The target was the lysine biosynthesis protein LysW from a Planctomycetota bacterium, possibly just one domain of it: MEMIRDGGKTIVCPECYAHLHLPEPVKEGQEIECQQCRVLVVIQRINGKLTPVARKPKDADEDKTW

The starting binder was a 121-residue nanobody: QVQLVESGGGLVQAGGSLRLSCAASGFTSSNSNRYWYRQAPGKEREWVAAIIEEIDLTRYADSVKGRFTISRDNAKNTVYLQMNSLKPEDTAVYYCNVEDEYSYDDVDSYWGQGTQVTVSA

Predicted structure:
Amino acid sequence: MEMIRDGGKTIVCPECYAHLHLPEPVKEGQEIECQQCRVLVVIQRINGKLTPVARKPKDADEDKTW
Amino acid sequence: QVQLVESGGGLVQAGGSLRLSCAASGFTSSNSNRYWYRQAPGKEREWVAAIIEEIDLTRYADSVKGRFTISRDNAKNTVYLQMNSLKPEDTAVYYCNVEDEYSYDDVDSYWGQGTQVTVSA
């Protein structure tokens, strides 16, 4: 499944698979909040290909320890 | 044109169960994604569950994991949401949504009218 589309202006959220539409093509390291499931999506280069990766909100540990 | 009709909502006591249905008429492709969302009064619409047809995958919001199950009956072109162990905070209008993809660059999105779920303490 192609996770970045429309020349980089559409991202498929890796958590809920919603289509996220952007005003400009995504770039490596860009952070985007999915408006549907609120996961943070980080654009990483994996095997030479830009890849959206879901990240949980940062903490010292798990989401329940703060 | 795709039309979605939700049903199965109602009033239920906490700890109870309901099953919602979303019947699609018209066409949905084998590459469609089927979603449930909900919106409580005074809150933003939030995603609840997804079934991703292309990779045969189900996904759930953390708030419903272990309590809600999304499933599909392809013969009826219908998606279900089984809601168990209901809590008052599950009270909302529940919407089904289809993102119908017939190419990677062209995705159509369709929404149902919503069905009310009310969970009393």
């Amino acid at each position: 499944m192609e996770m970045i589309r429309d020349g980089g202006k559409t991202i498929v959220c890796p958590e809920c698979y919603a289509h996220l539409h952007l005003p400009e093509p995504v770039k490596e390291g860009q952070e985007i909040e999915c408006q549907q499931c609120r996961v943070l999506v980080v654009i990483q280069r994996i095997n030479g290909k830009l890849t959206p990766v879901a990240r949980k909100p940062k903490d010292a540990d798990e989401d329940k320890t703060w | 044109q795709v039309q979605l009709v939700e049903s199965g909502g109602g009033l239920v006591q906490a700890g109870g169960s309901l099953r919602l249905s979303c019947a699609a008429s018209g066409f949905t492709s084998s590459n469609s994604n089927r979603y449930w969302y909900r919106q409580a009064p005074g809150k933003e619409r939030e995603w609840v569950a997804a079934i991703i047809e292309e990779i045969d995958l189900t996904r759930y919001a953390d708030s419903v994991k272990g309590r809600f199950t999304i499933s599909r009956d392809n013969a009826k072109n219908t998606v279900y949401l089984q809601m168990n162990s209901l809590k008052p905070e599950d009270t909302a209008v529940y919407y089904c949504n289809v993102e119908d993809e017939y190419s990677y660059d062209d995705v159509d999105s369709y929404w149902g009218q919503g069905t009310q779920v009310t969970v009393s303490a």

The site took in target strand residues T10, Y17, A18, H19 and H21, and loop residues M1, R5, E15, C16, Q36 and C37. Numbering runs sequentially along each chain, with no antibody scheme, and every edit is in the binder. All structures and binding changes were computed, and none was checked by measurement.

Step 1 was Y35S/A50V/Y104E, one edit per CDR. The starting binder could not be placed reliably, so the old residues had no assignable contacts. With these edits introduced, binding was predicted to improve, and they became the baseline. V50 now rested on target C16 and E104 on target R5, while S35 made no lasting contact. An acid beside arginine may have helped, as may less bulk at 35.

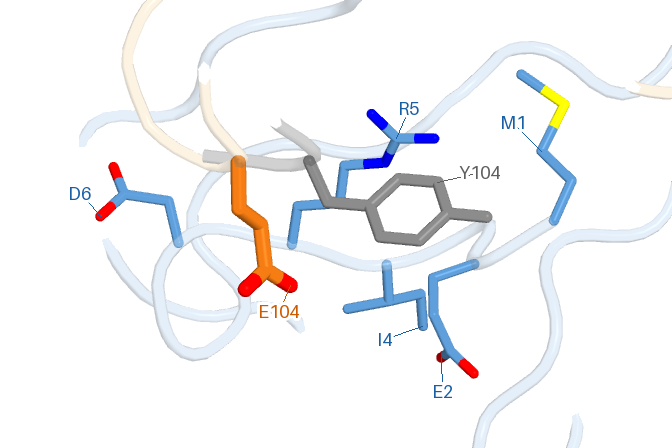
Y104E near target M1, R5 and D6, with the old side chain gray, the new one orange and target residues blue. These views use one predicted model apiece and draw its polar contacts as dashes; some don't hold up in repeat predictions, and the text doesn't count them.

Step 2 was S35Y/E104Y/D106Y. Of the old residues, only E104 consistently touched the target, at R5. The modelled binder appeared to bind less tightly, so the baseline stayed. No dependable placement remained. Two edits restored starting tyrosines, suggesting that at least one was unwelcome, though D106Y could also have been responsible.

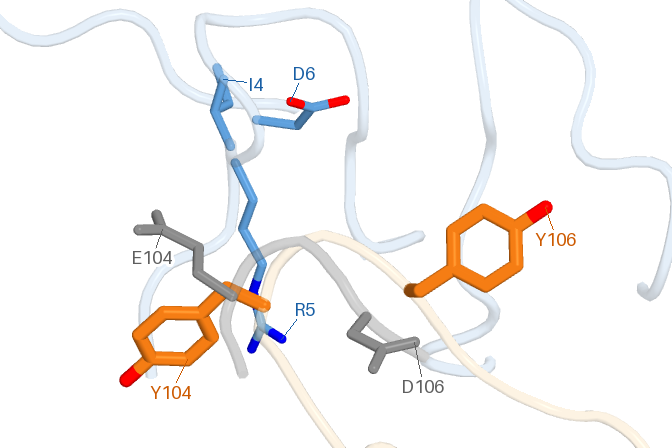
E104Y and D106Y near target I4, R5 and D6.

Step 3 was I55L/L57I/E101D. In CDR2, I55 lay against target M1 and Y17, and L57 against Y17, while CDR3's E101 formed a salt bridge with target R5. In a word, the prediction was worse, and the edits were dropped. The binding orientation became uncertain. Swapping leucine and isoleucine moves a branch point, and aspartate has less reach than glutamate, so either shape or distance may have mattered.

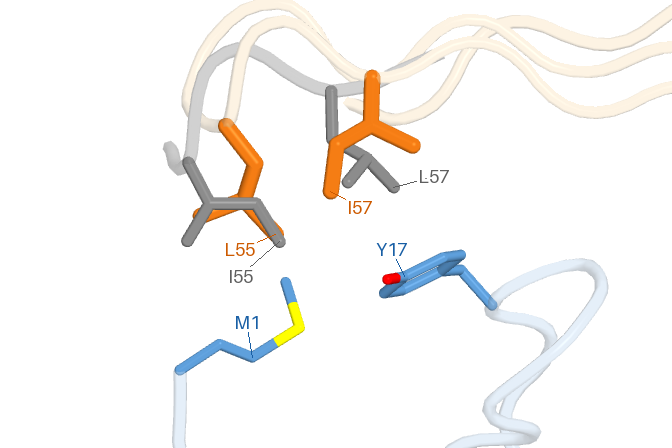
I55L and L57I beside target M1 and Y17.

Step 4 was I52V/Y102L/D105A. I52 sat against target M1 and Y17, Y102 had no persistent partner, and D105 was close to the like-charged target D6. The computed verdict was favorable, giving a new baseline. V52 kept both contacts, L102 stayed free, and A105 only grazed D6. Binder E104 gained a hydrogen bond to the D6 backbone, and binder V107 met target H21. Relief of charge repulsion is a plausible explanation, though it was not isolated.

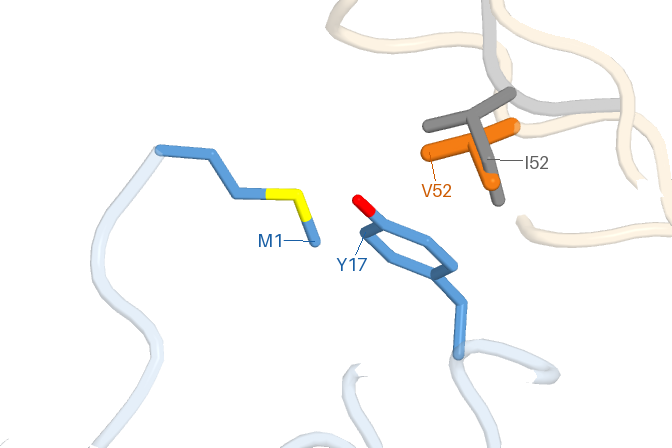
I52V beside target M1 and Y17.

Step 5 was E54R/I55M/E101R. Both glutamates formed salt bridges with target R5, and E54 and I55 touched target M1. Binding was predicted to weaken sharply with these substitutions, so none was kept. The binder no longer settled convincingly. Putting two positive charges where acids had paired with an arginine was the likeliest problem.

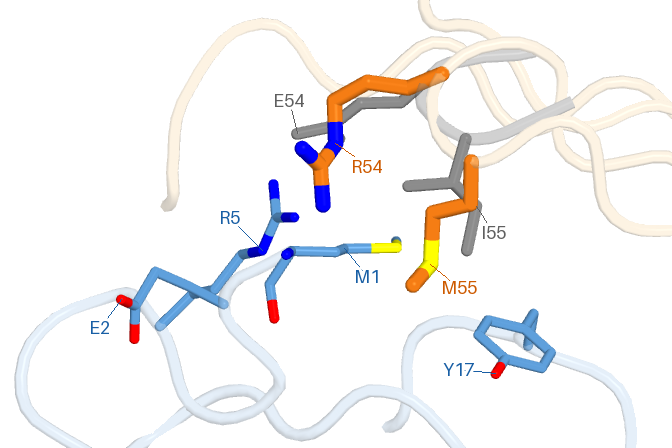
I55M and E54R laid onto the earlier design's pose, with target M1, E2, R5 and Y17.

Step 6 was L57I/R59M/E104D. L57 leaned on target Y17. CDR2's R59 lay along target E15 and Y17, salt-bridged E15 and hydrogen-bonded to the P14 backbone. E104 touched target R5 and bonded to the D6 backbone. This variant appeared to bind far less tightly in the model and was discarded. It had no trustworthy placement. Methionine retains much of arginine's length but lacks its charge and hydrogen-bond donors, which probably contributed.

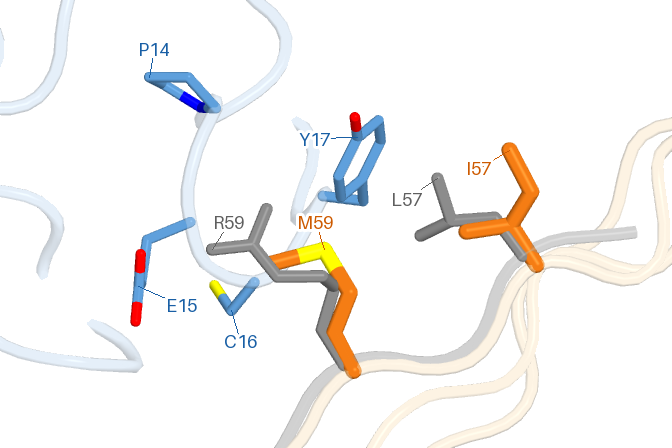
R59M and L57I laid onto the earlier design's pose, with target P14, E15, C16 and Y17.

Step 7 was S35Y/V50A/A105D, all reversions. S35 had no regular contact, V50 rested on target C16, and A105 brushed target D6. I'd sum up the prediction as much worse, and the baseline held. The complex was again poorly defined. D105 had been compatible with a defined complex earlier, whereas Y35 never had, so I suspect the bulky tyrosine.

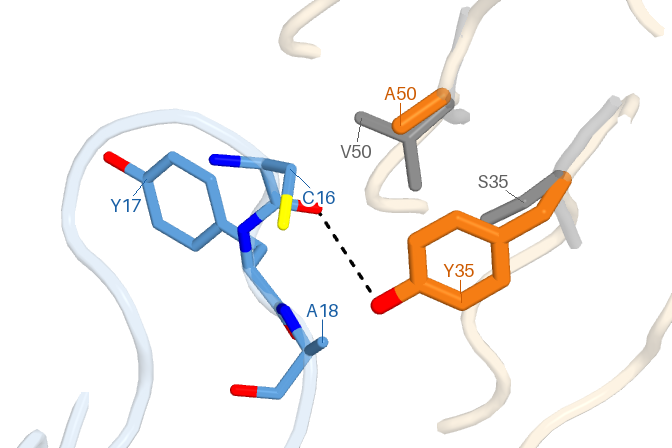
S35Y and V50A near target C16, Y17 and A18.

Step 8 was R59P/E99Y/E104D. R59 held target P14, E15 and Y17, and E104 contacted target R5 and D6. CDR3's E99 lay against target A18 and H19, hydrogen-bonding to both the backbone and side chain of H19. The predicted verdict was strongly unfavorable, and nothing carried forward. No clear binding mode emerged. Proline cannot supply arginine's hydrogen bonds and tyrosine is a bulky substitute for a carboxylate, so two polar anchors may have gone at once.

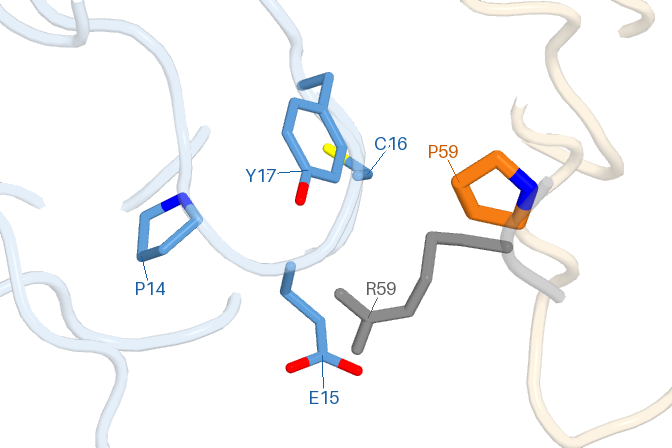
R59P beside target P14, E15, C16 and Y17.

Step 9 was I55P/L57Y/R59T, all in CDR2. I55 touched target M1, L57 touched Y17, and R59 spanned P14, E15 and Y17. Introducing them was expected to weaken binding greatly, and they were rejected. The model could not position the binder with confidence. Threonine was probably too short to stand in for arginine, and proline may have distorted the loop.

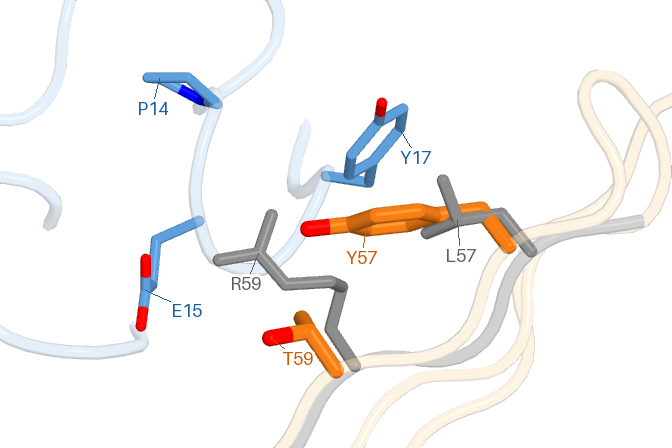
R59T and L57Y beside target P14, E15 and Y17.

Step 10 was L57F/R59K/A105I. L57 and R59 shared target Y17, R59 also bonded to P14 and E15, and A105 skimmed target D6. With this set, predicted binding was much looser, leaving the baseline unchanged. The placement was unreliable. Lysine preserves the charge, so arginine's flat, multi-donor tip may matter, although the two larger hydrophobic residues could equally have been at fault.

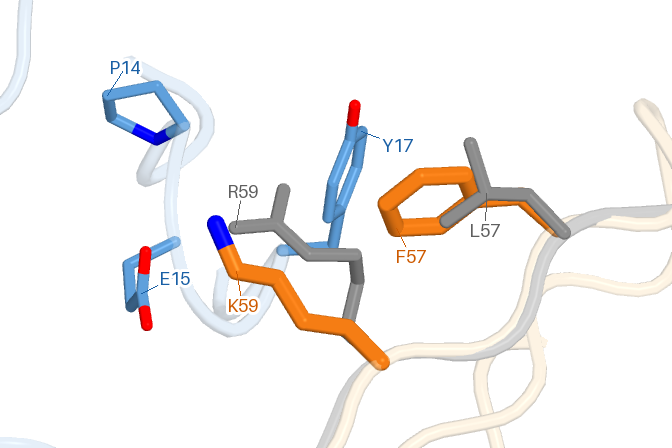
R59K and L57F laid onto the earlier design's pose, with target P14, E15 and Y17.

Step 11 was V50A/E99D/S103I. V50 contacted target C16, E99 engaged target A18 and H19, and S103 had no stable partner. My one-word summary of the prediction is better, and this became the baseline. The binder shifted. A50 grazed target Q36, D99 kept the hydrogen bonds to H19, and the I103 backbone bonded to target H21.

Binder framework residues also reached target Q36, with Y37 hydrogen-bonding to it and W47 moving there from E15. Binder R59 traded the target's P14 backbone for that of E15, and V52 left M1. Shorter side chains at 50 and 99 may have allowed this new seating.

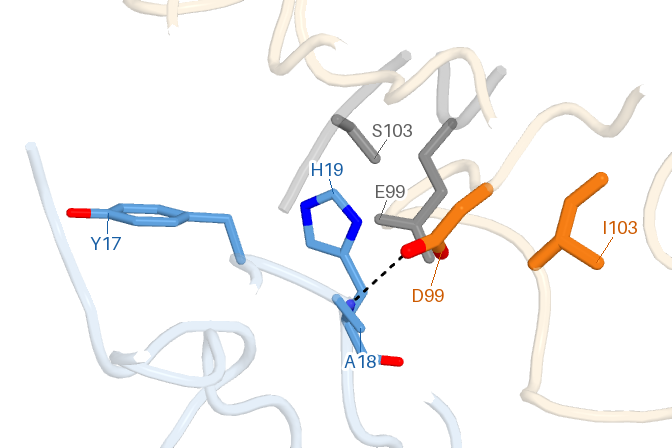
E99D and S103I near target Y17, A18 and H19.

Step 12 was I55W/R59F/A105T. I55 lay on target M1 and Y17, and A105 was free. R59 ran along target C16 and Y17 while bonding to the E15 backbone. The modelled verdict was heavily unfavorable, so the edits were set aside. No credible complex formed. Phenylalanine could not reproduce that hydrogen bond, and tryptophan may have crowded Y17.

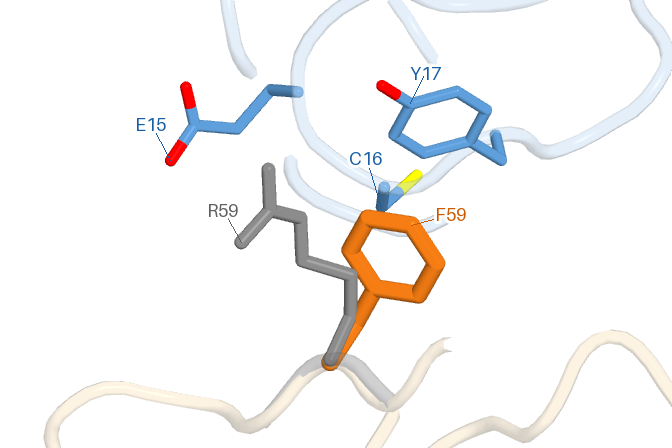
R59F laid onto the earlier design's pose, with target E15, C16 and Y17.

Step 13 was E54K/I55L/R59K. E54 touched target M1 and paired with R5, I55 covered M1 and Y17, and R59 contacted E15, C16 and Y17. With these in place, binding was predicted to fall steeply, and the baseline stood. The orientation was unresolved. A positive residue at 54 would presumably repel target R5, though the other two edits had also appeared in losing combinations.

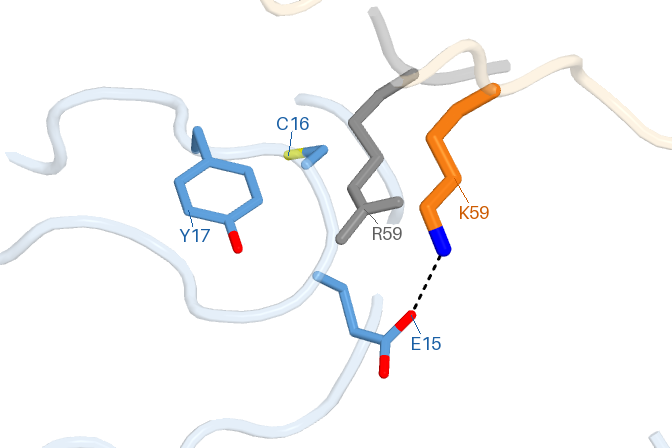
R59K beside target E15, C16 and Y17.

Step 14 was T28I/S35V/V107N. S35 lightly touched target Q36, while T28 and V107 had no consistent contacts. The computed binder appeared to bind more tightly, and all three edits joined the baseline. V35 still only brushed Q36, and I28 and N107 stayed clear. Elsewhere, the backbones of binder D99 and D100 gained hydrogen bonds to target H19 and H21, respectively. The edited residues' own contacts did not explain the gain.

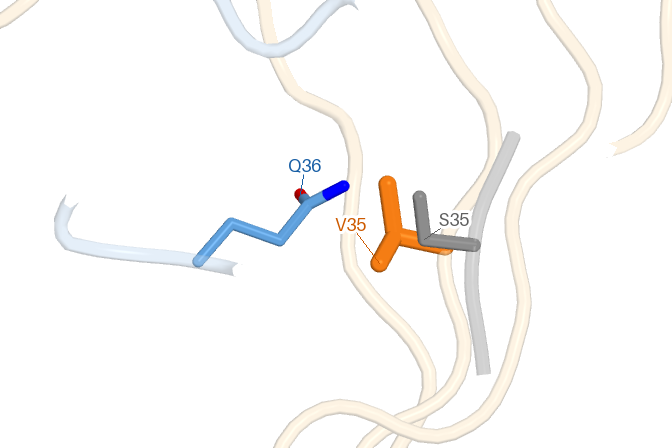
S35V beside target Q36.

Step 15 was I55S/L57F/I103L. I55 sat on target M1 and Y17, L57 on Y17, and I103 just reached H21. The short version of the prediction is far worse, and the set was dropped. S55 lost steady contact, F57 spread over M1 and Y17, and the L103 backbone bonded to H21. Binder E54 lost its salt bridge to target R5, D99 lost its backbone bond to H19, and R59 switched back to the P14 backbone. Removing hydrophobic bulk at 55 while adding it at 57 may have unseated the loop.

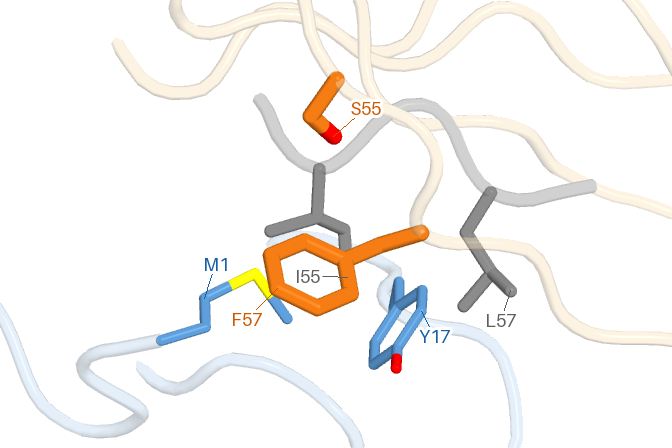
L57F and I55S beside target M1 and Y17.

Step 16 was A50I/D99E/L102T. A50 grazed target Q36, L102 grazed H21, and D99 gripped H19 through both backbone and side chain. The predicted verdict was very unfavorable, and the baseline remained. I50 made only faint contacts with target C16, Y17, A18 and Q36, and T102 had none that lasted. E99 retained just the bond to the H19 backbone. Mirroring step 11, this suggested that the shifted arrangement suited short residues at 50 and 99, without separating their effects.

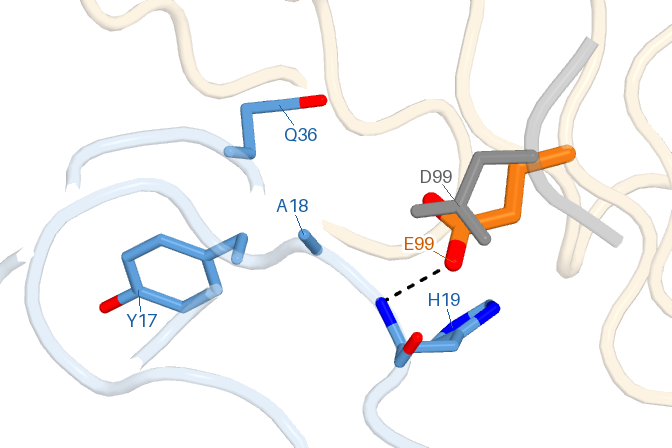
D99E near target Y17, A18, H19 and Q36.

Step 17 was N31H/D100G/E104Q. The backbone of CDR1's N31 bonded to target H19, that of D100 bonded to H21, and E104 lay against H21. Binding was predicted to weaken once these were introduced, so they were not kept. H31 preserved its bond, but G100 only skimmed H19 and Q104 lost steady contact. Binder D99 lost its backbone bond to H19, and E101 no longer rested on that histidine. Glycine's flexibility may have loosened CDR3.

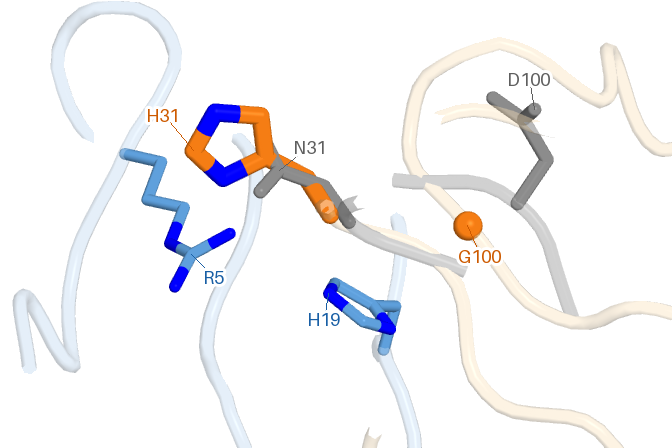
N31H and D100G near target R5 and H19.

The best design overall came from step 14 and differed from the start by T28I/Y35V/I52V/E99D/Y102L/S103I/Y104E/D105A/V107N. It was predicted to bind far better than the start, with a moderately confident interface.

Its sequence was: QVQLVESGGGLVQAGGSLRLSCAASGFISSNSNRVWYRQAPGKEREWVAAIVEEIDLTRYADSVKGRFTISRDNAKNTVYLQMNSLKPEDTAVYYCNVDDELIEADNDSYWGQGTQVTVSA

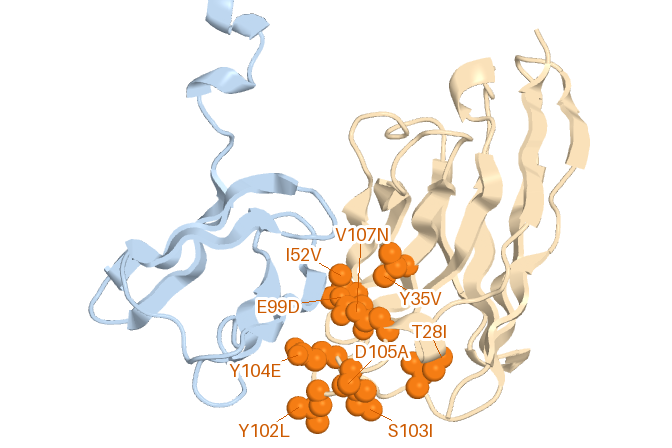
The final complex, with the target pale blue, the binder pale orange and side chains that differ from the start as orange spheres.

For this target, the predictions favor hydrogen bonds along the Y17 to H21 stretch, supplied by binder N31, N33, D100 and a short acid at 99, with E104 lying against target H21. They favor aliphatic V52, I55 and L57 around target Y17, glutamates at 54 and 101 for target R5, and arginine at 59 for target E15. Framework Y37 bonded to target Q36, and W47 covered target C16, Q36 and C37.

They also lean toward small residues at binder 35 and 50, and away from positive charges facing target R5, an acid beside target D6, glycine at 100 and any of the tested replacements for R59. Every step changed several positions together, so each preference remains an inference.